# Charge and shape at the surface of an RNase P protein

How should a binder approach a surface where lysines and arginines lie beside exposed nonpolar side chains? Charged groups can pair up but pay for leaving water, while nonpolar groups gain from burial only if they fit. Our target, the ribonuclease P protein component from Bacteroidota, poses this problem. Every structure and outcome here is a computational prediction, and none comes from an assay.

The target sequence: MSEFRFRRGERLKSHQEISRLFGRGSQSIGKYPLRLVWREMSKRRSLYPVQFALSVPKKRFKRAVVRNRLRRRIREAWRLHKHELYARLPDDAPQLAWMVIYVGREEHDYDRIARSMRKLITQFSESYQAGSTSFK

The starting minibinder: QEEDDDEEIFQEILEIMKPFAVRLEEAGTKEEFKEEAERAYEELEDNNVDEEFLEEMGDMVEILVDYFLELFEEEEEEDQ

This is the structural model for those sequences.
Amino acid sequence: MSEFRFRRGERLKSHQEISRLFGRGSQSIGKYPLRLVWREMSKRRSLYPVQFALSVPKKRFKRAVVRNRLRRRIREAWRLHKHELYARLPDDAPQLAWMVIYVGREEHDYDRIARSMRKLITQFSESYQAGSTSFK
Amino acid sequence: QEEDDDEEIFQEILEIMKPFAVRLEEAGTKEEFKEEAERAYEELEDNNVDEEFLEEMGDMVEILVDYFLELFEEEEEEDQ
Repeated sequence: MSEFRFRRGERLKSHQEISRLFGRGSQSIGKYPLRLVWREMSKRRSLYPVQFALSVPKKRFKRAVVRNRLRRRIREAWRLHKHELYARLPDDAPQLAWMVIYVGREEHDYDRIARSMRKLITQFSESYQAGSTSFK
Repeated sequence: QEEDDDEEIFQEILEIMKPFAVRLEEAGTKEEFKEEAERAYEELEDNNVDEEFLEEMGDMVEILVDYFLELFEEEEEEDQ
């Protein structure tokens, strides 16, 4: 049961970092039915490159069984593809906060969600690499 | 092209959300958090912004509130 949950070191839990994520300086990438909101964390809180969060809004999906199914699909897509992102991050990069929000108007299947997750990872990796070497 | 327009809208939403997010973070207990969340929802309705923009703001506030509430519940379980 718990082996499909996010590990504690990979889970975005800091209230401060979550608040910062919904403030100025955070960035967003949309790949329907997913939207990523991300930022560099103010300090490292675990050994993992990313602390990950996901959200399925209650407003659009009032039944918990549907929300849990969508969460499971998003989590599985992240679990299977997160190493594609990790491989492209520098070892000394700041730890990242990632929140993936389900913005689909209806329930989409795993293949659609996984394709969008991979597109998020690809676009993030290309943008982040291009920007990370130009600060100085 | 679509990403540039979305990013501008997103940054405007974040600028308006920032005071709500700070108040929600500063809540030290679940009860304080619920009071601040109710105040945030009331202030959203008082903001005189475009209706489509107000709905997207409401969705983002709801996501933030729901995620913090989940964390408060997990912290209570871990303390036991």

This acidic, 80-residue binder meets the target mainly through helices 1 and 3. Each round mutates the parent, meaning the best design so far. Mutations always refer to the binder.

## Round 1: Asp59→Phe

What does Asp59→Phe, in helix 3, do to binding?

Result: Predicted binding improves.

Asp59 forms a salt bridge with target Lys59. Phenylalanine gives that up and settles against target Pro57, Arg60, Ile101 and Val103, while binder Ile63 gains contact with target Ser55. Burying this largely nonpolar patch is probably worth more than the ion pair. Phe59 is carried forward.

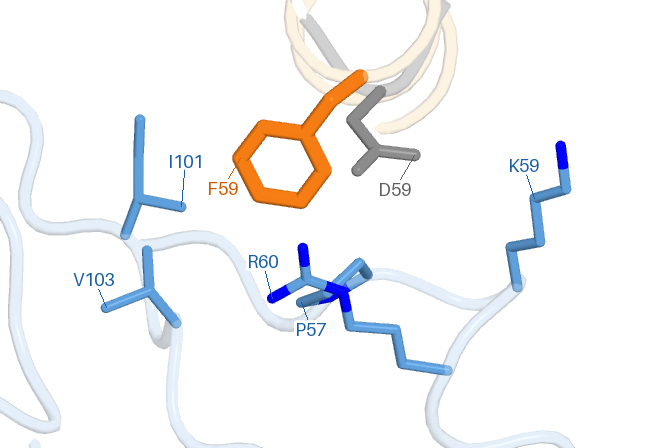
Asp59→Phe near target Pro57, Lys59, Arg60, Ile101 and Val103, with the old side chain gray, the new one orange and target residues blue. Only one of the repeated predictions is pictured each time, with dashes for its possible hydrogen bonds; the text follows the consensus of the predictions, so the two can differ.

## Round 2: Lys18→Glu

If we built Lys18→Glu, in helix 1, would it beat the parent?

Result: Most likely yes, according to the prediction.

Lys18 lies against target Gly23. Glutamate keeps that contact and forms a salt bridge with target Arg24, which binder Glu15 now touches without bridging. Since the bridge merely changes hands, the benefit may come from removing a positive charge beside the arginine. Glu18 stays.

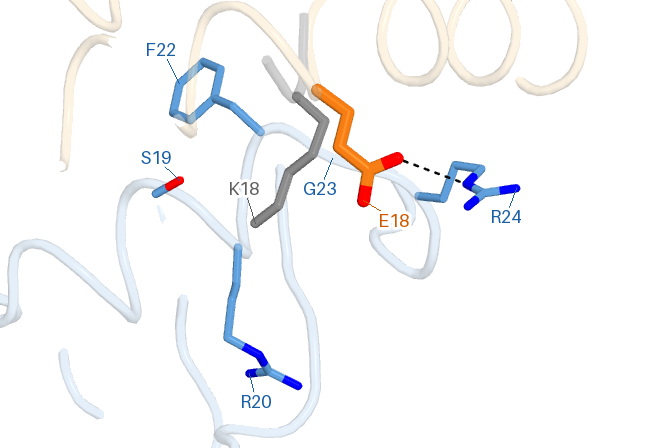
Lys18→Glu beside target Gly23 and Arg24.

## Round 3: Leu14→Phe and Leu54→Arg

Which binds more strongly, the parent or a variant with Leu14→Phe and Leu54→Arg?

Result: The variant appears stronger in the model.

In helix 1, Leu14 rests on target Phe22, Gly23 and Ser26. The larger ring also reaches target Val37, as binder Phe10 shifts from target Gln27 and Val37 toward Arg35. Position 54, in helix 3, has no lasting target contact either way. Better filling at 14 is a plausible cause, but the mutations are not tested separately. Both are kept.

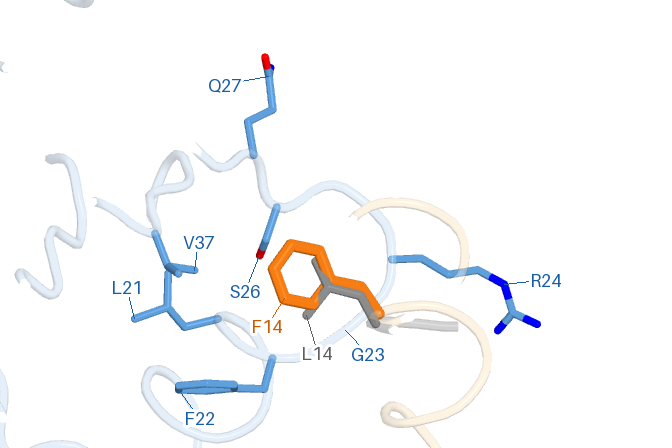
Leu14→Phe with target Phe22, Gly23, Ser26 and Val37.

## Round 4: Phe14→Met, Met17→Arg and Glu75→Asp

How does combining Phe14→Met, Met17→Arg and Glu75→Asp affect binding?

Result: Predicted binding suffers greatly.

No reliable bound arrangement emerges, so we can reason only from the parent. There, Phe14 and Met17 both cover target Phe22, and Glu75, in helix 3, hydrogen-bonds to target His15. Losing a ring, placing charge on a nonpolar patch or shortening the acid could each hurt. The parent stands.

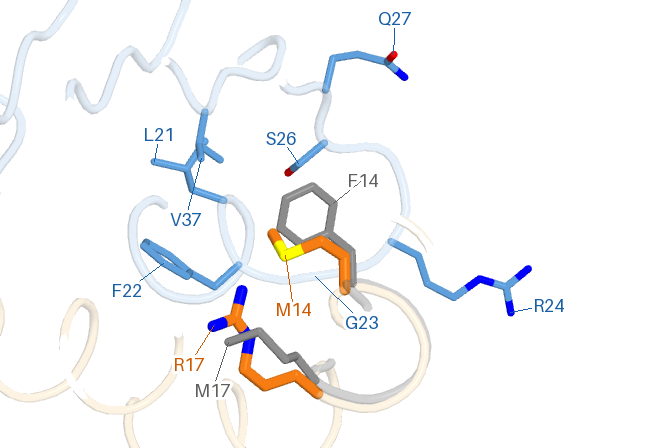
Phe14→Met and Met17→Arg around target Phe22, Gly23 and Val37.

## Round 5: Phe10→Gln

Would Phe10→Gln, in helix 1, outdo the parent?

Result: Probably not; it is predicted to fall short.

Phe10 lies against target Ser28 and Arg35, whereas glutamine touches only the serine. Binder Glu56 picks up a salt bridge with that arginine, apparently without making up the loss. A polar amide may be a poor cover for the arginine's long side chain. We keep Phe10.

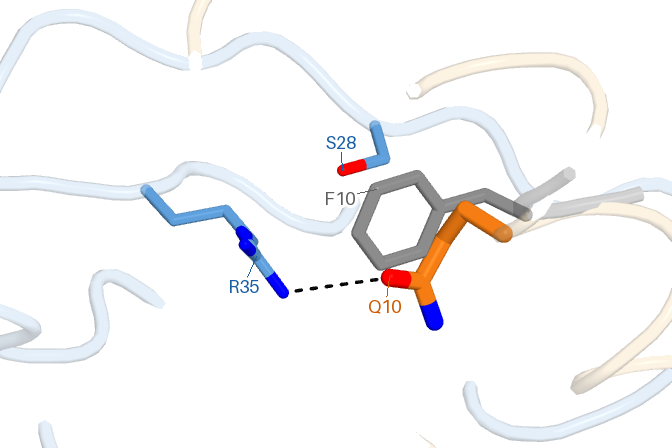
Phe10→Gln next to target Ser28 and Arg35.

## Round 6: Glu7→Gln

How does Glu7→Gln, in helix 1, rank against the parent?

Result: Their predicted binding looks equivalent.

Glu7 only grazes target Gln27. Glutamine hydrogen-bonds to the backbone of target Ser28, but binder Gln11 loses its bond to the backbone of target Ser26. The exchange may simply cancel out. The parent is unchanged.

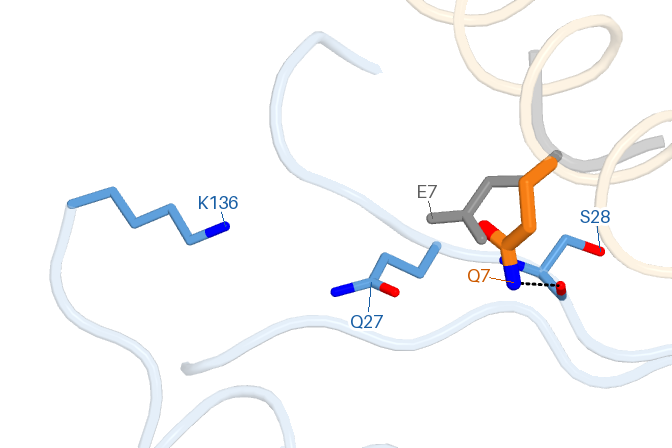
Glu7→Gln near target Gln27 and Ser28.

## Round 7: Phe10→Met

What is the effect of Phe10→Met?

Result: Computed binding is essentially unaltered.

Methionine preserves the contacts with both target Ser28 and Arg35. Set beside the glutamine result, this suggests that position 10 needs nonpolar bulk, though not necessarily a ring. With nothing gained, Phe10 remains.

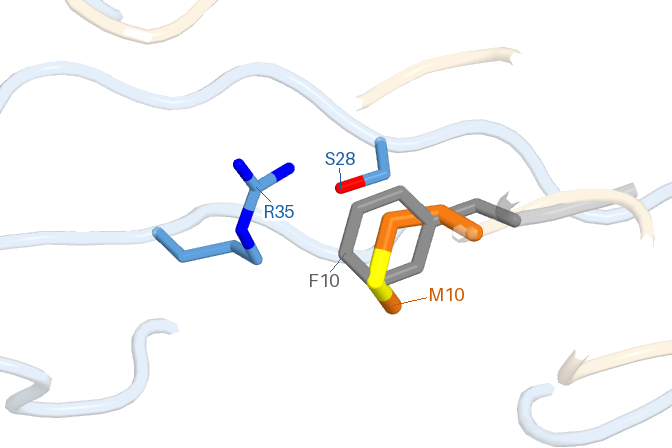
Phe10→Met next to target Ser28 and Arg35.

## Round 8: Glu7→Pro, Ile63→Leu and Phe68→Tyr

Suppose we make Glu7→Pro, Ile63→Leu and Phe68→Tyr together: would that beat the parent?

Result: Probably not; the prediction puts it far behind.

Pro7 loses a marginal contact and may disturb helix 1. In helix 3, Leu63 retains target Pro57 and Ile101 but lets go of Phe22 and Ser55, and binder Met60 loses target Ile101. Tyr68 stays against target His15 and Ile18, adding hydrogen bonds to the backbone of His15 and Ser19. Looser nonpolar packing may outweigh those bonds, though no single mutation can be blamed. None is kept.

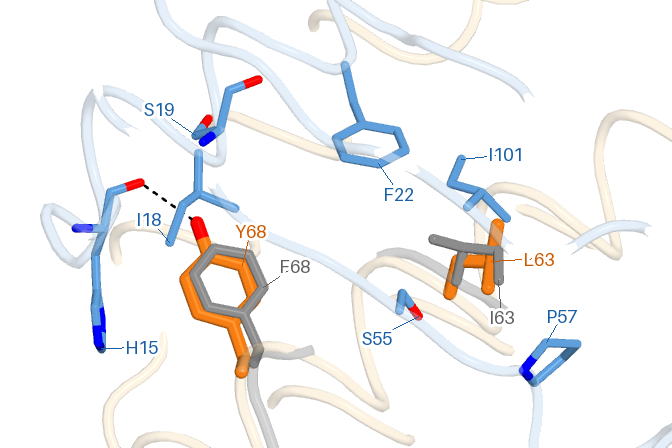
Ile63→Leu and Phe68→Tyr with target His15, Ile18, Ser19, Phe22, Ser55, Pro57 and Ile101.

## Round 9: Glu52→Lys

Which is the stronger binder, Glu52→Lys or the parent?

Result: Neither; the model rates them about equal.

At this helix 3 position, neither side chain stays in touch with the target. The charge reversal is presumably too far from the interface to matter. Glu52 remains.

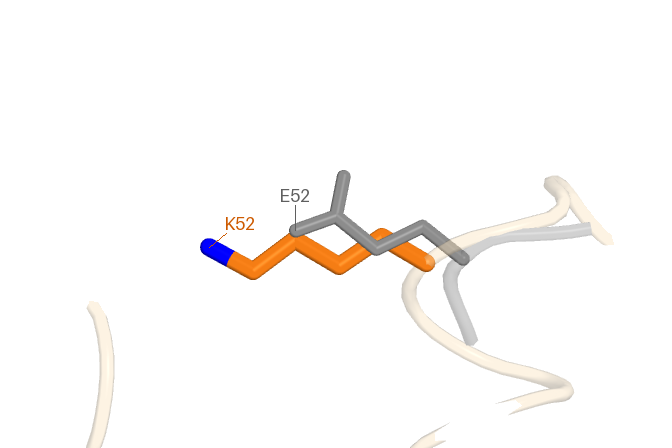
Glu52→Lys, with no target residue close enough to be drawn.

## Round 10: Ile63→His

How does binding respond to Ile63→His?

Result: Binding is predicted to suffer.

Ile63 sits among target Phe22, Ser55, Pro57 and Ile101. Histidine hydrogen-bonds to that serine and adds target Val56, but loses Phe22. A flat, polar ring probably suits this mostly nonpolar hollow less well than branched isoleucine, which we retain.

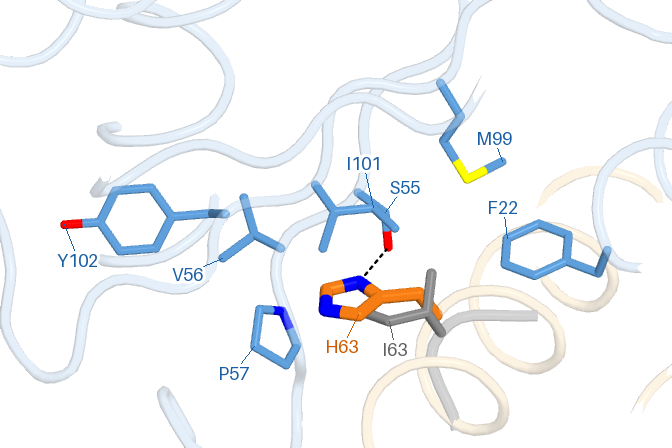
Ile63→His among target Phe22, Ser55, Val56, Pro57 and Ile101.

## Round 11: Ala21→His

If Ala21→His were made in helix 1, would it overtake the parent?

Result: Probably not; it is expected to fall far short.

Ala21 lies against target Ser19 and hydrogen-bonds to it through its own backbone. Histidine adds bonds to that serine and reaches target Arg20 and Gly23. Binder Phe14 and Glu18 gain bonds to the backbone of target Arg24, while Glu18 leaves Gly23. These mostly added contacts do not explain the drop, though crowding at a close approach is possible. Ala21 stays.

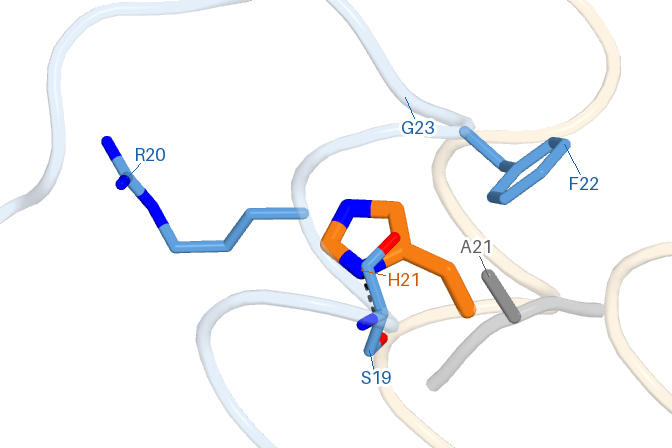
Ala21→His beside target Ser19, Arg20 and Gly23.

## Round 12: Leu71→Phe

Where does Leu71→Phe, in helix 3, stand relative to the parent?

Result: The parent is predicted to bind far more strongly.

Leu71 touches target Lys13, and phenylalanine extends to target His15 and Ile18 as well. But binder Phe72 loses its contact with that histidine, and Glu75 loses its hydrogen bond to it. The ring seems to gain surface by displacing its neighbors. We keep Leu71.

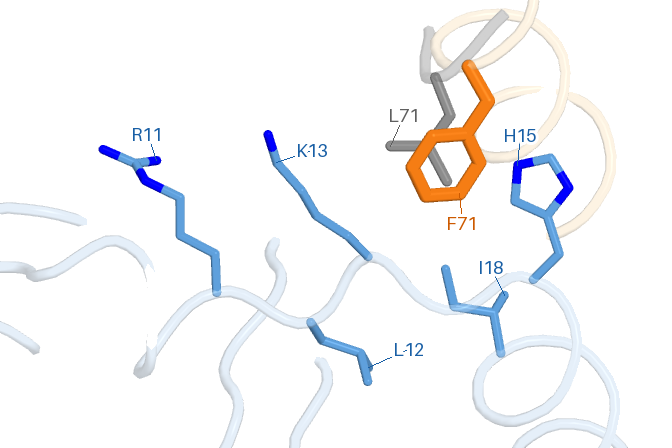
Leu71→Phe near target Lys13, His15 and Ile18.

## Round 13: Glu25→Gly, Val61→Leu and Phe72→Ile

What do Glu25→Gly, Val61→Leu and Phe72→Ile together do to binding?

Result: Modelled binding improves.

In helix 1, Glu25 lies against target His15, Gln16 and Ser19, while glycine only brushes His15 and Ser19. In helix 3, Ile72 largely withdraws from target His15, and position 61 has no persistent target contact before or after. Binder Ala21, however, now reaches target Phe22. Less bulk may let the helices seat more closely, but the contacts give no clear explanation and no mutation is isolated. All three go forward.

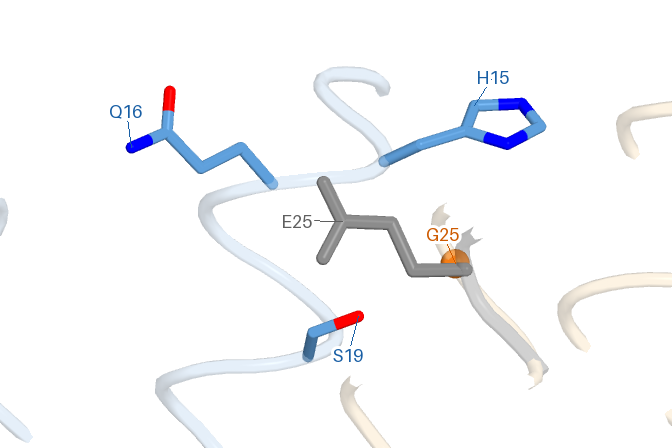
Glu25→Gly near target His15, Gln16 and Ser19.

## Round 14: Glu7→Gln

Would Glu7→Gln beat this new parent?

Result: Probably not; they are predicted to be even.

Glu7 now skims target Ser28, and glutamine skims both Gln27 and Ser28. As in round 6, the charge at this edge position seems to matter little. Glu7 remains.

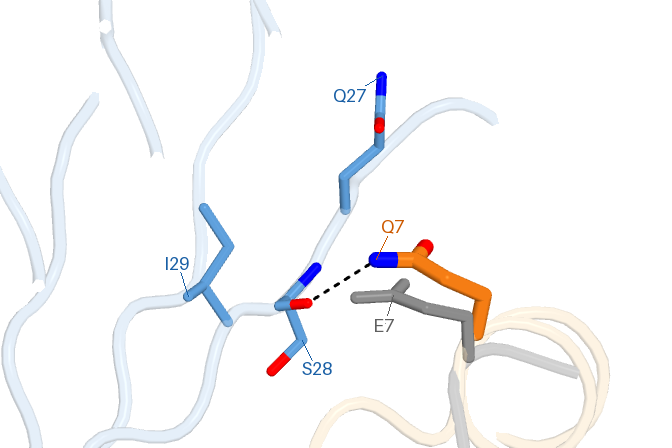
Glu7→Gln beside target Gln27, Ser28 and Ile29.

## Round 15: Phe14→Glu, Glu62→Lys and Phe68→Trp

Which binds better, the parent or a variant with Phe14→Glu, Glu62→Lys and Phe68→Trp?

Result: The parent does, by a wide predicted margin.

The variant yields no trustworthy complex. In the parent, Phe14 spans target Phe22, Gly23, Ser26, Gln27, Ser28 and Val37. Glu62, in helix 3, lies against target Lys59, and Phe68 against target His15 and Ile18. A buried acid, facing lysines and an oversized ring are all possible causes that we cannot separate. The parent stands.

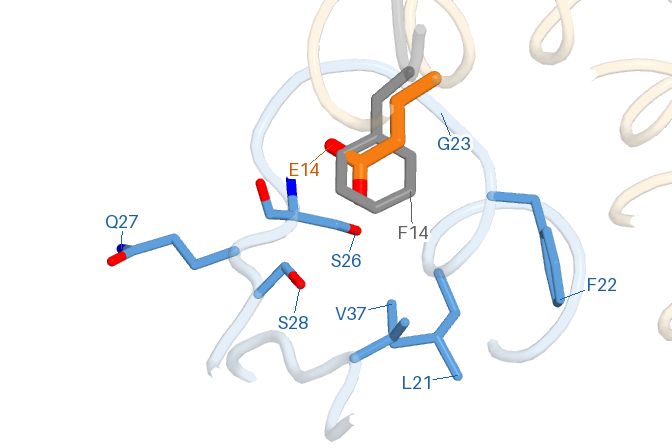
Phe14→Glu with target Phe22, Gly23, Ser26, Gln27, Ser28 and Val37.

## Round 16: Glu7→Thr, Leu64→Tyr and Tyr67→Ile

What follows from combining Glu7→Thr, Leu64→Tyr and Tyr67→Ile?

Result: Predicted binding falls sharply.

Thr7 loses a faint contact. In helix 3, Tyr64 keeps target Phe22 and hydrogen-bonds to target Ser19, against which binder Ala21 no longer rests. Tyr67 lies on target Ile18, Ala53 and Met99 and hydrogen-bonds to the backbone of target Leu12. Isoleucine forfeits that bond and Ala53, touching target Phe22 and Ser55 instead. Either helix 3 mutation could be costly, and the set is dropped.

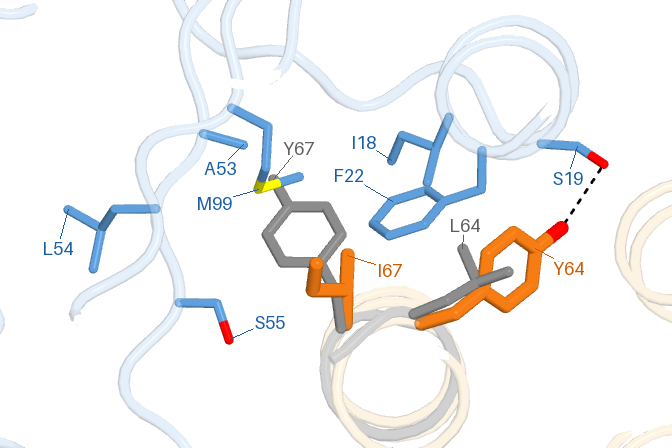
Tyr67→Ile and Leu64→Tyr among target Ile18, Ser19, Phe22, Ala53, Ser55 and Met99.

## Round 17: Tyr67→Asp

Would Tyr67→Asp on its own surpass the parent?

Result: Probably not; its computed binding is far weaker.

Aspartate hydrogen-bonds to target Ser55, but gives up the backbone bond to target Leu12 and the contacts with Ile18, Ala53 and Met99. Binder Leu71 gains target His15, seemingly to little effect. Tyrosine probably suits this pocket by pairing a nonpolar ring with a hydroxyl at long reach, which neither aspartate nor isoleucine offers. Tyr67 stays.

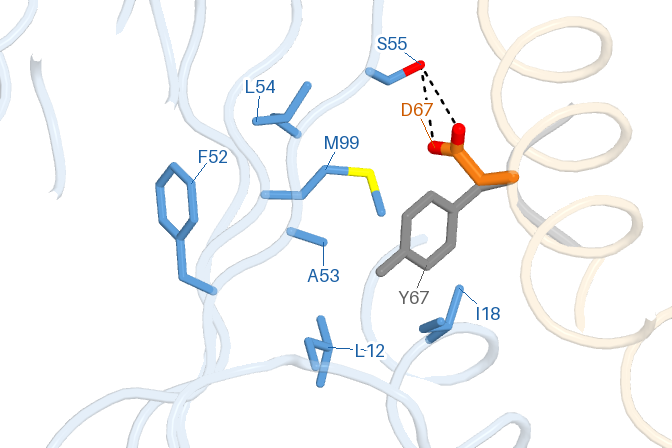
Tyr67→Asp with target Leu12, Ile18, Ala53, Ser55 and Met99.

## What does this target want?

The best design comes from round 13. It carries Leu14→Phe, Lys18→Glu, Glu25→Gly, Leu54→Arg, Asp59→Phe, Val61→Leu and Phe72→Ile, and is predicted to bind far better than the start, with a confidently modelled interface.

Its sequence: QEEDDDEEIFQEIFEIMEPFAVRLGEAGTKEEFKEEAERAYEELEDNNVDEEFREEMGFMLEILVDYFLELIEEEEEEDQ

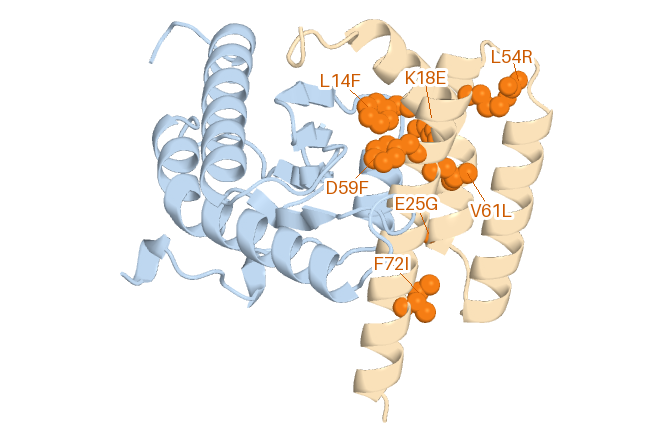
The final complex, with the target pale blue, the binder pale orange and side chains that differ from the start as orange spheres.

The predictions favor a nonpolar center. Binder Phe14, Met17, Met60, Ile63 and Leu64 surround target Phe22, and Phe68 covers target His15 and Ile18. Single mutations give the firmest guidance: phenylalanine at binder position 59 for the patch around target Pro57 and Val103, isoleucine at 63, tyrosine at 67, and a sizeable nonpolar side chain at 10.

At the rim, they favor acids near the target's basic residues. Binder Glu3 pairs with target Lys31 and Glu74 with target Arg11, while Glu75 hydrogen-bonds to target His15. Glu18 lies against target Arg24, although the final model shows no salt bridge there. Binder positions 7 and 52 tolerate the changes of charge tried alone.

Finally, the predictions favor keeping alanine at binder position 21 and leucine at 71, avoiding the larger rings tried there. They also argue against trading nonpolar contacts for polar side chains at 10, 63 or 67, even when a new hydrogen bond or salt bridge comes with the trade.